# Reading an antibody interface, one variant at a time

The starting design was an antibody Fv set against the strands and loops of UPF0319 protein AKJ31_11590, from Vibrio hepatarius. All structures and outcomes here were computed, so they reflect predicted interfaces rather than measured affinities.

Target sequence: MNMKISSLALATLCLSGNALAQVTVAVPDTIEVLVANGETPKLEGSLFDAHKSLVLPDGENQILFRYKPYFSQGNDRIIVESQAVLAKFDASETKLEFQLPEYRNEKQARQKLDKEQWRLLDDKGATVKLKQDLLLKDGMQVGRNYKQEVLEYNRRGGVASVYEPTSQAMRNAAATQGDTTPEEMLHFWYEKADKATKERFKQFVLESK

Starting design, numbered sequentially along each chain: VH: QVQLQESGPGLVAPSQSLSITCTVSGFSLTDYEVNWVRQPPGKGLEWLGMITYTGTKVYNSALKSRLSISKDNSKSQVFLKMNSLHTDDTARYYCARVALPDEWYWGQGTTVTVSS VL: DIVLTQSPASLSASVGETVTITCRASGNVDDLLAWYQQKQGKSPQLLVYYADNLEDGVPSRFSGSGSGTQYSLKINSLQPDDFGSYYCQHSIIGYTFGGGTKLEIK

This is the structural model for those sequences.
Amino acid sequence: MNMKISSLALATLCLSGNALAQVTVAVPDTIEVLVANGETPKLEGSLFDAHKSLVLPDGENQILFRYKPYFSQGNDRIIVESQAVLAKFDASETKLEFQLPEYRNEKQARQKLDKEQWRLLDDKGATVKLKQDLLLKDGMQVGRNYKQEVLEYNRRGGVASVYEPTSQAMRNAAATQGDTTPEEMLHFWYEKADKATKERFKQFVLESK
Amino acid sequence: QVQLQESGPGLVAPSQSLSITCTVSGFSLTDYEVNWVRQPPGKGLEWLGMITYTGTKVYNSALKSRLSISKDNSKSQVFLKMNSLHTDDTARYYCARVALPDEWYWGQGTTVTVSS
Amino acid sequence: DIVLTQSPASLSASVGETVTITCRASGNVDDLLAWYQQKQGKSPQLLVYYADNLEDGVPSRFSGSGSGTQYSLKINSLQPDDFGSYYCQHSIIGYTFGGGTKLEIK
Repeated sequence: MNMKISSLALATLCLSGNALAQVTVAVPDTIEVLVANGETPKLEGSLFDAHKSLVLPDGENQILFRYKPYFSQGNDRIIVESQAVLAKFDASETKLEFQLPEYRNEKQARQKLDKEQWRLLDDKGATVKLKQDLLLKDGMQVGRNYKQEVLEYNRRGGVASVYEPTSQAMRNAAATQGDTTPEEMLHFWYEKADKATKERFKQFVLESK
Repeated sequence: QVQLQESGPGLVAPSQSLSITCTVSGFSLTDYEVNWVRQPPGKGLEWLGMITYTGTKVYNSALKSRLSISKDNSKSQVFLKMNSLHTDDTARYYCARVALPDEWYWGQGTTVTVSS
Repeated sequence: DIVLTQSPASLSASVGETVTITCRASGNVDDLLAWYQQKQGKSPQLLVYYADNLEDGVPSRFSGSGSGTQYSLKINSLQPDDFGSYYCQHSIIGYTFGGGTKLEIK
């Protein structure tokens, strides 16, 4: 029932987008997507597919993921996990796929995994321009709330930040008053922004003519 | 462990078509892309194109009208076809896979001579 | 397409000399630039990746530098094994190689 939960952002209200108003990411089995645009990701495909598909809207997207290469050691499989990687990119009407670094063994992976570059390629083979950061947490790793951590990251304004998903606030503003003025919306969001975001916005305003 | 091997015709007449097969082992074509590169005698390397693990095909724009790349994942084979051969297409042809950051696993290459 | 122009096309140098090879891109390649060495009859071997990172096992007398559209490979104290051909390569869309630089013993 809730519009924000349905992920009908698929194209229903993508500003009259048609069937071409989406981005799909081919997700290999070594990638675990943790958050997509502030929500739990919905991957499409069967359990037995070589890769699953993550559907995103056109435009700016943010995903949080781990790269989890694995290595054979006798009869066992050893998995090495990256830190949680946050990526922001802009793409429209395309398929994206990962290009991932490889390691000879577990030791090399543990030394290099969080230091090496990965890429996204579009359906023309071009490297997608993106901003990325590591989403680090001191202490206990079990029970992390990745959605909350991404929300807090965005409020701090890191390099891979998007502005806070505003679906509830924007829907509330729209539902309360259909003709909320731009000035009212600017005040509303400014008051909700954290200190770092306010400082960046002030600079934007000073530089505007 | 990662191996690529090209198999091609050797000698081909001008205006005919070239077909080369790349057989891979040590990795799956559902996980990695394969690239085609050629090197004319005494000249530099020229990237021809690639097929990605999802099947996306990307070609060198100067050659796109004459190239076709395809694969058979179950047979671990990648195919290069080039139409309308010229003598300038004489080269050693390689299939290769990139491992980031920019390391290449090369096949041994196969020499193709285009001559009447 | 972003074209790579290497200079010089060929170079003669003596053992012990220091040489520099340049690679100019027709557009910004965002440090997605690598350097390779190719010995006659052999496949290219990676020397430098991401403009200035030395591949494991490559002697420290090799170094890469540059950004944007201008990149260089420097080889200090040339050794006999360093003679061969050198290529730059970018990976902005697919791959593109430079025309090569042939390094010959004087």

Heavy-chain CDR-H2 gathered around target E97, while CDR-H3 formed salt bridges with target E102 and R119. Light-chain CDR-L3 ran backbone to backbone along the target's G125–T127 loop. Each variant was made from, and compared with, the best design so far, and only improvements were carried forward.

## 1. Heavy-chain V58→Q and R97→H

Heavy-chain V58 grazed target K124 and G125, and R97 formed a salt bridge with target E102. Predicted affinity decreased. The new contacts were uncertain, but mostly neutral histidine would probably weaken that bridge. Either substitution could have contributed.

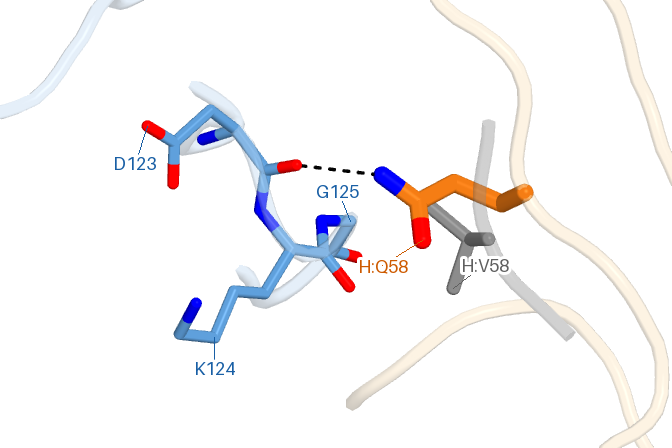
Heavy-chain V58→Q, with the old side chain gray, the new one orange, and target D123, K124 and G125 blue. Only one of the repeated predictions is pictured each time, with dashes for its possible hydrogen bonds; the text follows the consensus of the predictions, so the two can differ.

## 2. Heavy-chain A99→R

Heavy-chain A99 made only slight contact with target E102. With arginine, predicted affinity was essentially unchanged. R99 lay against E102 and hydrogen-bonded to its backbone, but approached the target's positive R104, while heavy-chain Y53 lost its bond to target A26. Gains and costs may have cancelled.

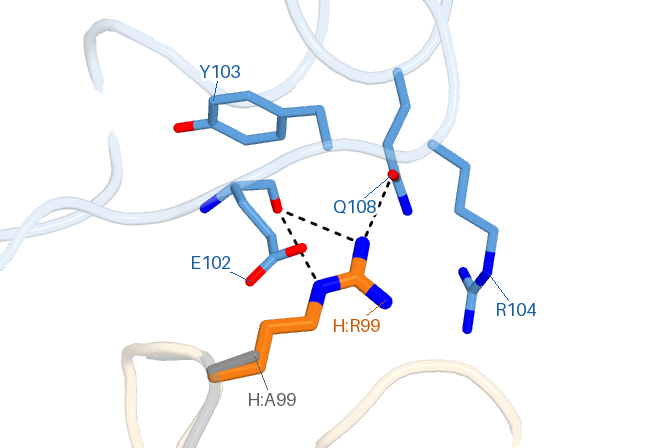
Heavy-chain A99→R beside target E102 and R104.

## 3. Light-chain G94→D

Light-chain G94 shared a backbone hydrogen bond with target G125. The modelled interface deteriorated sharply with aspartate, leaving no reliable placement. Glycine may permit a backbone shape or close approach that aspartate cannot.

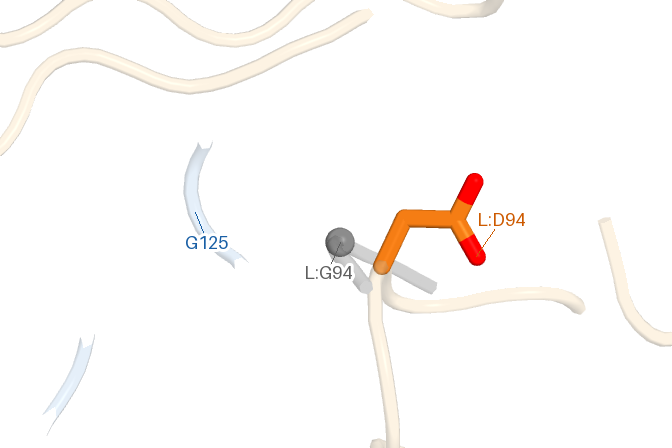
Light-chain G94→D beside target G125.

## 4. Light-chain S91→L

Light-chain S91 hydrogen-bonded to target R119 and, through its backbone, to target T127. Predicted affinity was far lower with leucine. Its contacts could not be established, but leucine is bulkier and lacks serine's hydroxyl, which could both matter beside R119.

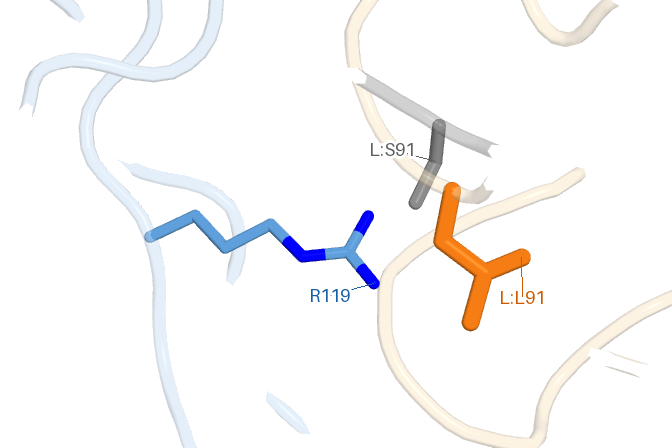
Light-chain S91→L, laid onto the earlier design's pose, near target R119.

## 5. Heavy-chain Y53→W and light-chain Y95→T

Heavy-chain Y53 rested against target A26, H51 and E97 and hydrogen-bonded to the backbones of A26 and F98. Light-chain Y95 hydrogen-bonded to target Q99. Replacing both decreased predicted affinity greatly, and no dependable arrangement emerged. Threonine may be too short to reach Q99, but the two effects could not be separated.

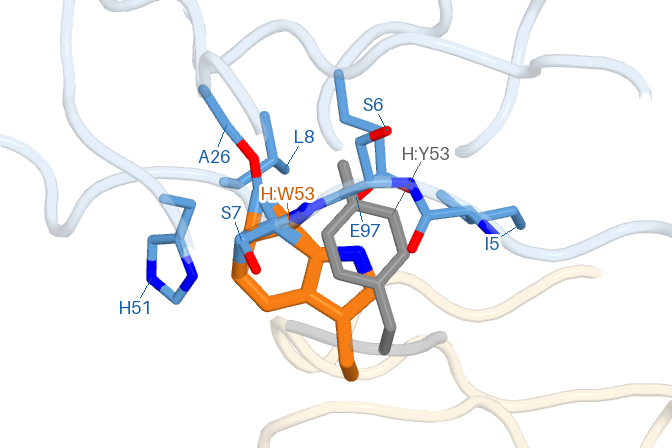
Heavy-chain Y53→W with target residues including A26, H51 and E97.

## 6. Heavy-chain V58→Y

Heavy-chain V58, at the fringe of target K124 and G125, was now changed alone. Predicted affinity fell steeply. The geometry was unresolved, though a large ring might crowd this target loop.

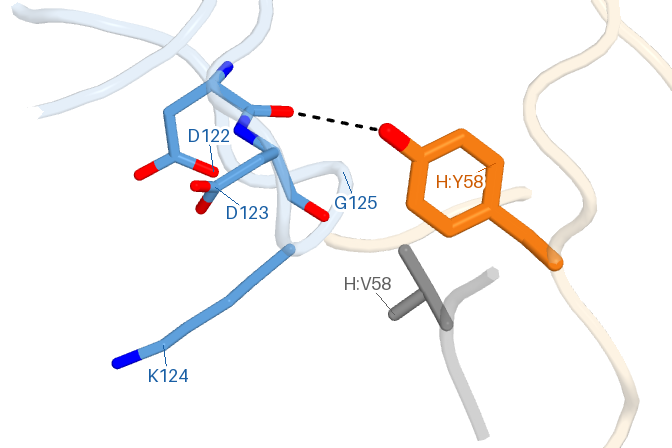
Heavy-chain V58→Y beside target D122 through G125.

## 7. Heavy-chain D31→R

Heavy-chain D31, in CDR-H1, had no consistent target contact. Predicted affinity increased, making this the best design so far.

R31 formed a salt bridge with target D29 and both leaned on and hydrogen-bonded to target Y70. A long, positive side chain probably suited this acidic and aromatic patch better than a short, negative one. Elsewhere, heavy-chain T56 gained a hydrogen bond to target E97, and heavy-chain T30 lost its backbone bond to target H51.

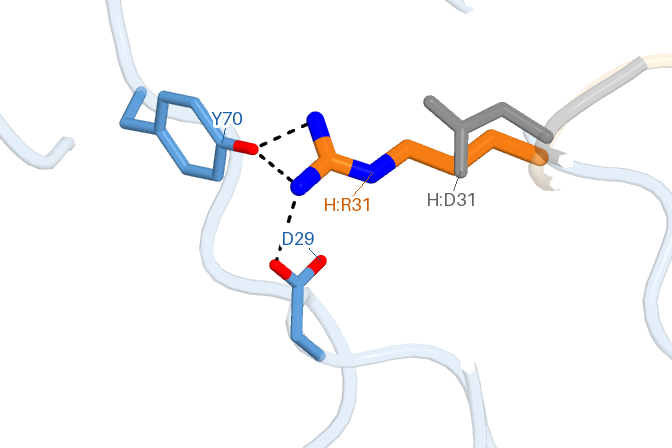
Heavy-chain D31→R with target D29 and Y70.

## 8. Heavy-chain T30→V and light-chain S91→I

Heavy-chain T30 now sat against target A50, while light-chain S91 still bonded to target R119 and T127. The modelled interface deteriorated badly, and neither new residue could be placed with confidence. Isoleucine may have shared leucine's problem at position 91, although valine could also have hurt.

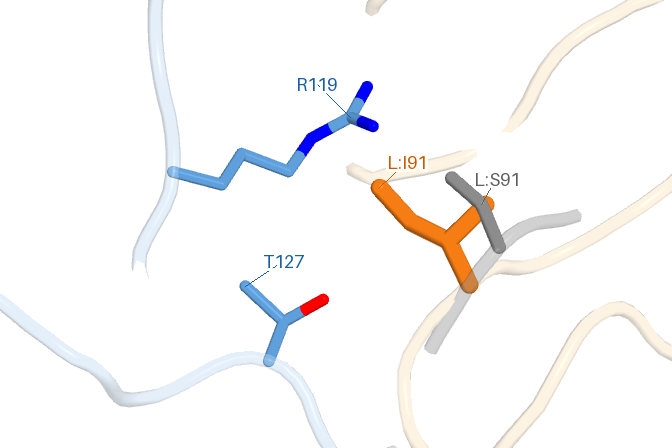
Light-chain S91→I near target R119 and T127.

## 9. Heavy-chain T54→N and light-chain Y50→L

Heavy-chain T54 nestled against target K95 and E97, hydrogen-bonding to both, and light-chain Y50 lay against target Q117. The pair of substitutions gave much lower predicted affinity. Without a trustworthy structure, disturbed hydrogen bonds and lost aromatic packing both remained possible causes.

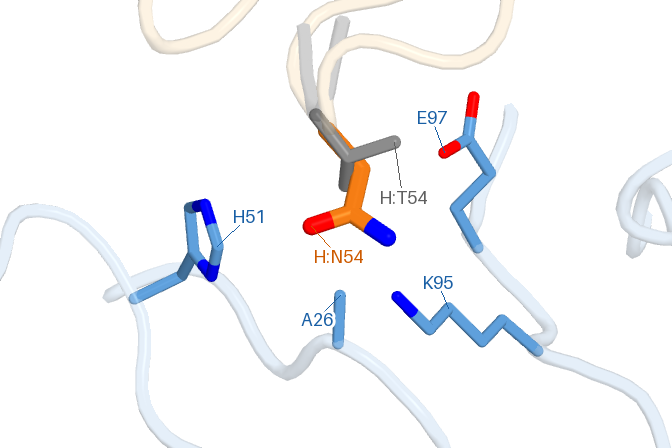
Heavy-chain T54→N near target A26, H51, K95 and E97.

## 10. Light-chain S91→Q

Polar glutamine replaced light-chain S91, the partner of target R119 and T127. Predicted affinity decreased sharply. Q91 still hydrogen-bonded to R119 but lost the backbone bond to T127, and heavy-chain T56 lost its bond to target E97. New packing, of heavy-chain P101 against target E116 and light-chain Y50 against target R119, did not compensate. The longer side chain may have displaced the loop.

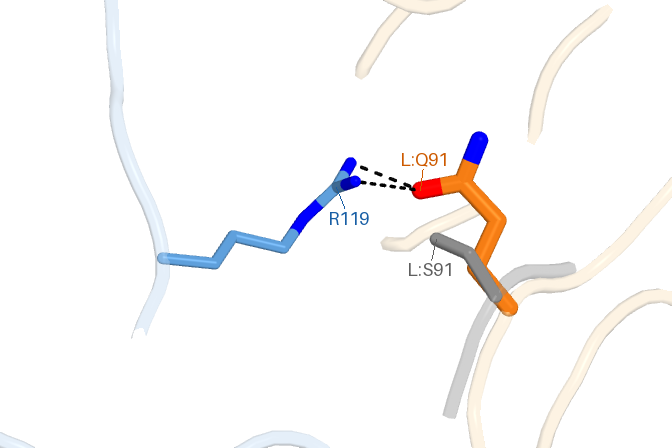
Light-chain S91→Q beside target R119.

## 11. Heavy-chain Y32→F

This substitution removed the hydroxyl from heavy-chain Y32, which only brushed target E102 in the best design so far. Predicted affinity held about level. Heavy-chain F32 and R97 settled against E102 while heavy-chain A99 lost that contact, suggesting a reshuffle in which the hydroxyl mattered little.

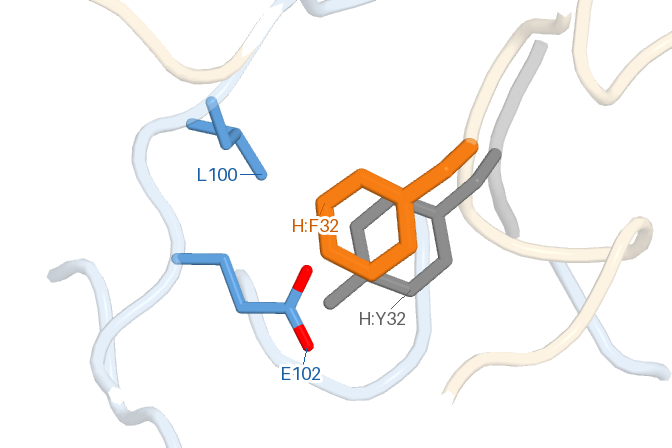
Heavy-chain Y32→F near target L100 and E102.

## 12. Heavy-chain L100→Q and light-chain Y50→R

Heavy-chain L100 fitted among target Q99, L100, P101, W118 and R119, and light-chain Y50 touched target Q117. There was little change in predicted affinity. Q100 retained only the contact with target P101, whereas R50 stayed against Q117 and added a hydrogen bond to it. That bond may have offset the lost packing.

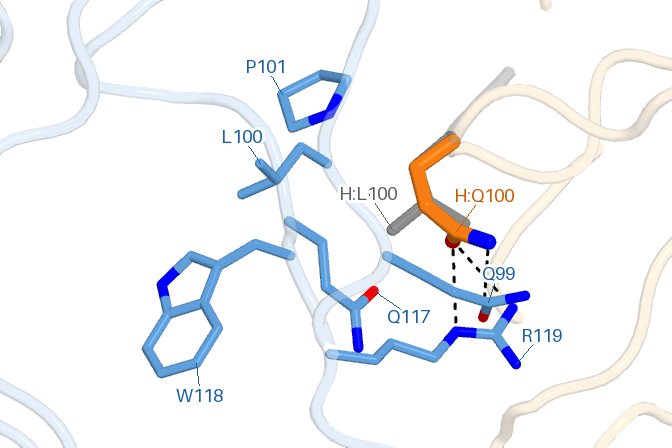
Heavy-chain L100→Q among target Q99 through P101 and Q117 through R119.

## 13. Light-chain S91→N

Asparagine, shorter than glutamine, took the place of light-chain S91 beside target R119 and T127. Predicted affinity was far lower. N91 merely skimmed both partners, without either hydrogen bond, and heavy-chain R31 lost its packing against target Y70. Every replacement here, polar or hydrophobic, was larger than serine, which suggested limited room.

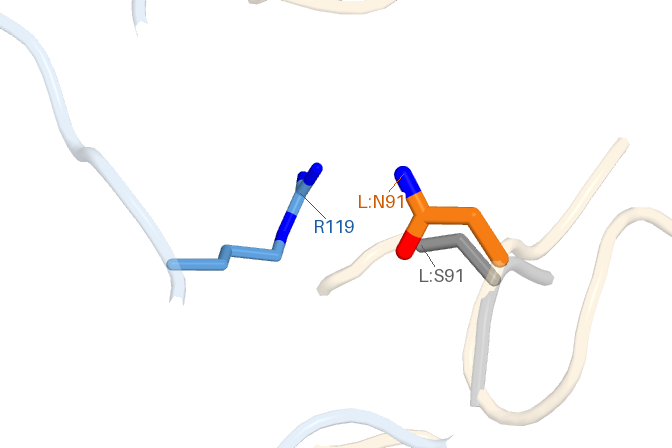
Light-chain S91→N beside target R119.

## 14. Heavy-chain T54→R

Heavy-chain T54, hydrogen-bonded to target K95 and E97, became arginine. A large decrease in predicted affinity followed, with no clear binding geometry. Arginine might repel K95, but together with the asparagine variant, the result more broadly suggested a preference for threonine's compact shape and hydroxyl.

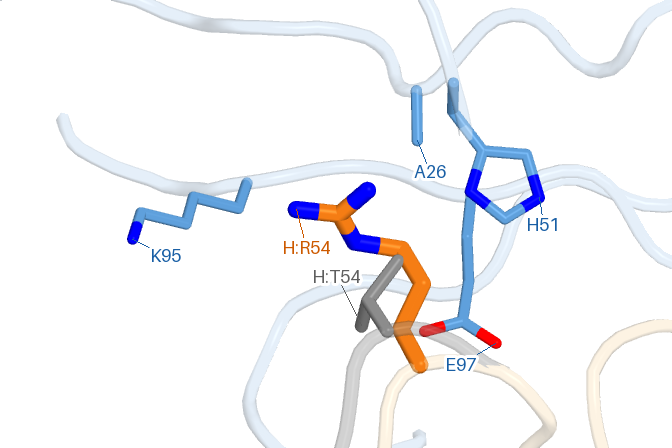
Heavy-chain T54→R near target A26, H51, K95 and E97.

## 15. Heavy-chain Y53→W and E103→F

Heavy-chain Y53 lay against target A26, H51 and E97, bonding to the A26 and F98 backbones, while heavy-chain E103 had no persistent target contact. The modelled interface improved, and both substitutions were kept.

W53 gave up the A26 hydrogen bond, preserved the other contacts and reached target P28, plausibly through its broader ring. F103 found no lasting target partner. Heavy-chain P101 gained a backbone hydrogen bond to target R119, while heavy-chain T30 and A99 lost their packing against target A50 and E102, respectively.

Neither substitution was tested alone, so neither earned sole credit. Tryptophan's acceptance here did point toward light-chain Y95→T as the problem in variant 5, although the backgrounds differed.

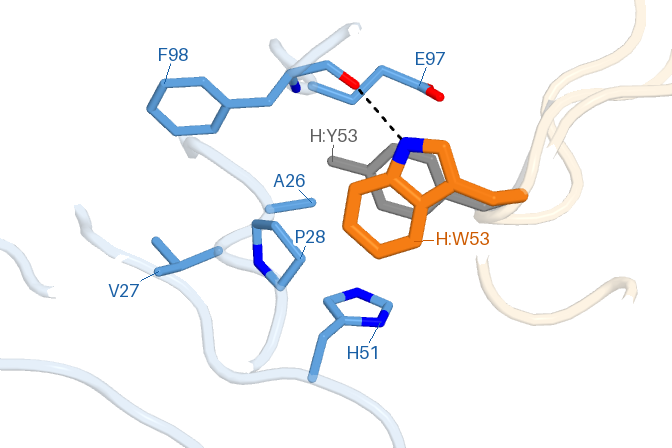
Heavy-chain Y53→W with target A26, P28, H51, E97 and F98.

## The resulting design

The best design overall carried heavy-chain D31→R, Y53→W and E103→F. Its predicted affinity was far higher than that of the starting design, and its interface was confidently modelled.

Final sequence: VH: QVQLQESGPGLVAPSQSLSITCTVSGFSLTRYEVNWVRQPPGKGLEWLGMITWTGTKVYNSALKSRLSISKDNSKSQVFLKMNSLHTDDTARYYCARVALPDFWYWGQGTTVTVSS VL: DIVLTQSPASLSASVGETVTITCRASGNVDDLLAWYQQKQGKSPQLLVYYADNLEDGVPSRFSGSGSGTQYSLKINSLQPDDFGSYYCQHSIIGYTFGGGTKLEIK

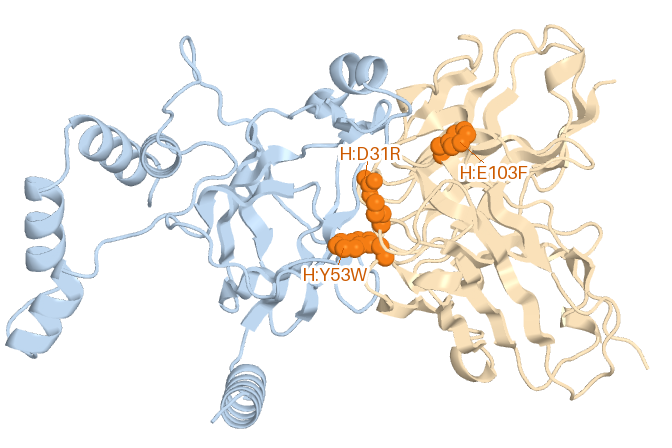
The whole final complex, with the target pale blue, the binder pale orange and side chains that differ from the start as orange spheres.

## What this target wants

On the heavy chain, the predictions favored compact hydroxyl side chains around target K95 and E97, supplied by T52, T54 and T56. They also favored a large aromatic at 53, with tryptophan doing best when accompanied by F103. Arginine suited position 31, although the final model retained only its packing against target Y70. Heavy-chain R97 and D102 provided complementary charges for target E102 and R119.

On the light chain, the predictions favored a small serine at 91 and glycine at 94, preserving backbone bonds to the target's G125–T127 loop. They probably also favored tyrosine at 95, which reached target Q99.

The changes to avoid, by these predictions, were enlarging light-chain S91 or G94, replacing heavy-chain T54, and putting a bulky ring at heavy-chain 58. New contacts offered little when they came at the expense of this close-fitting core.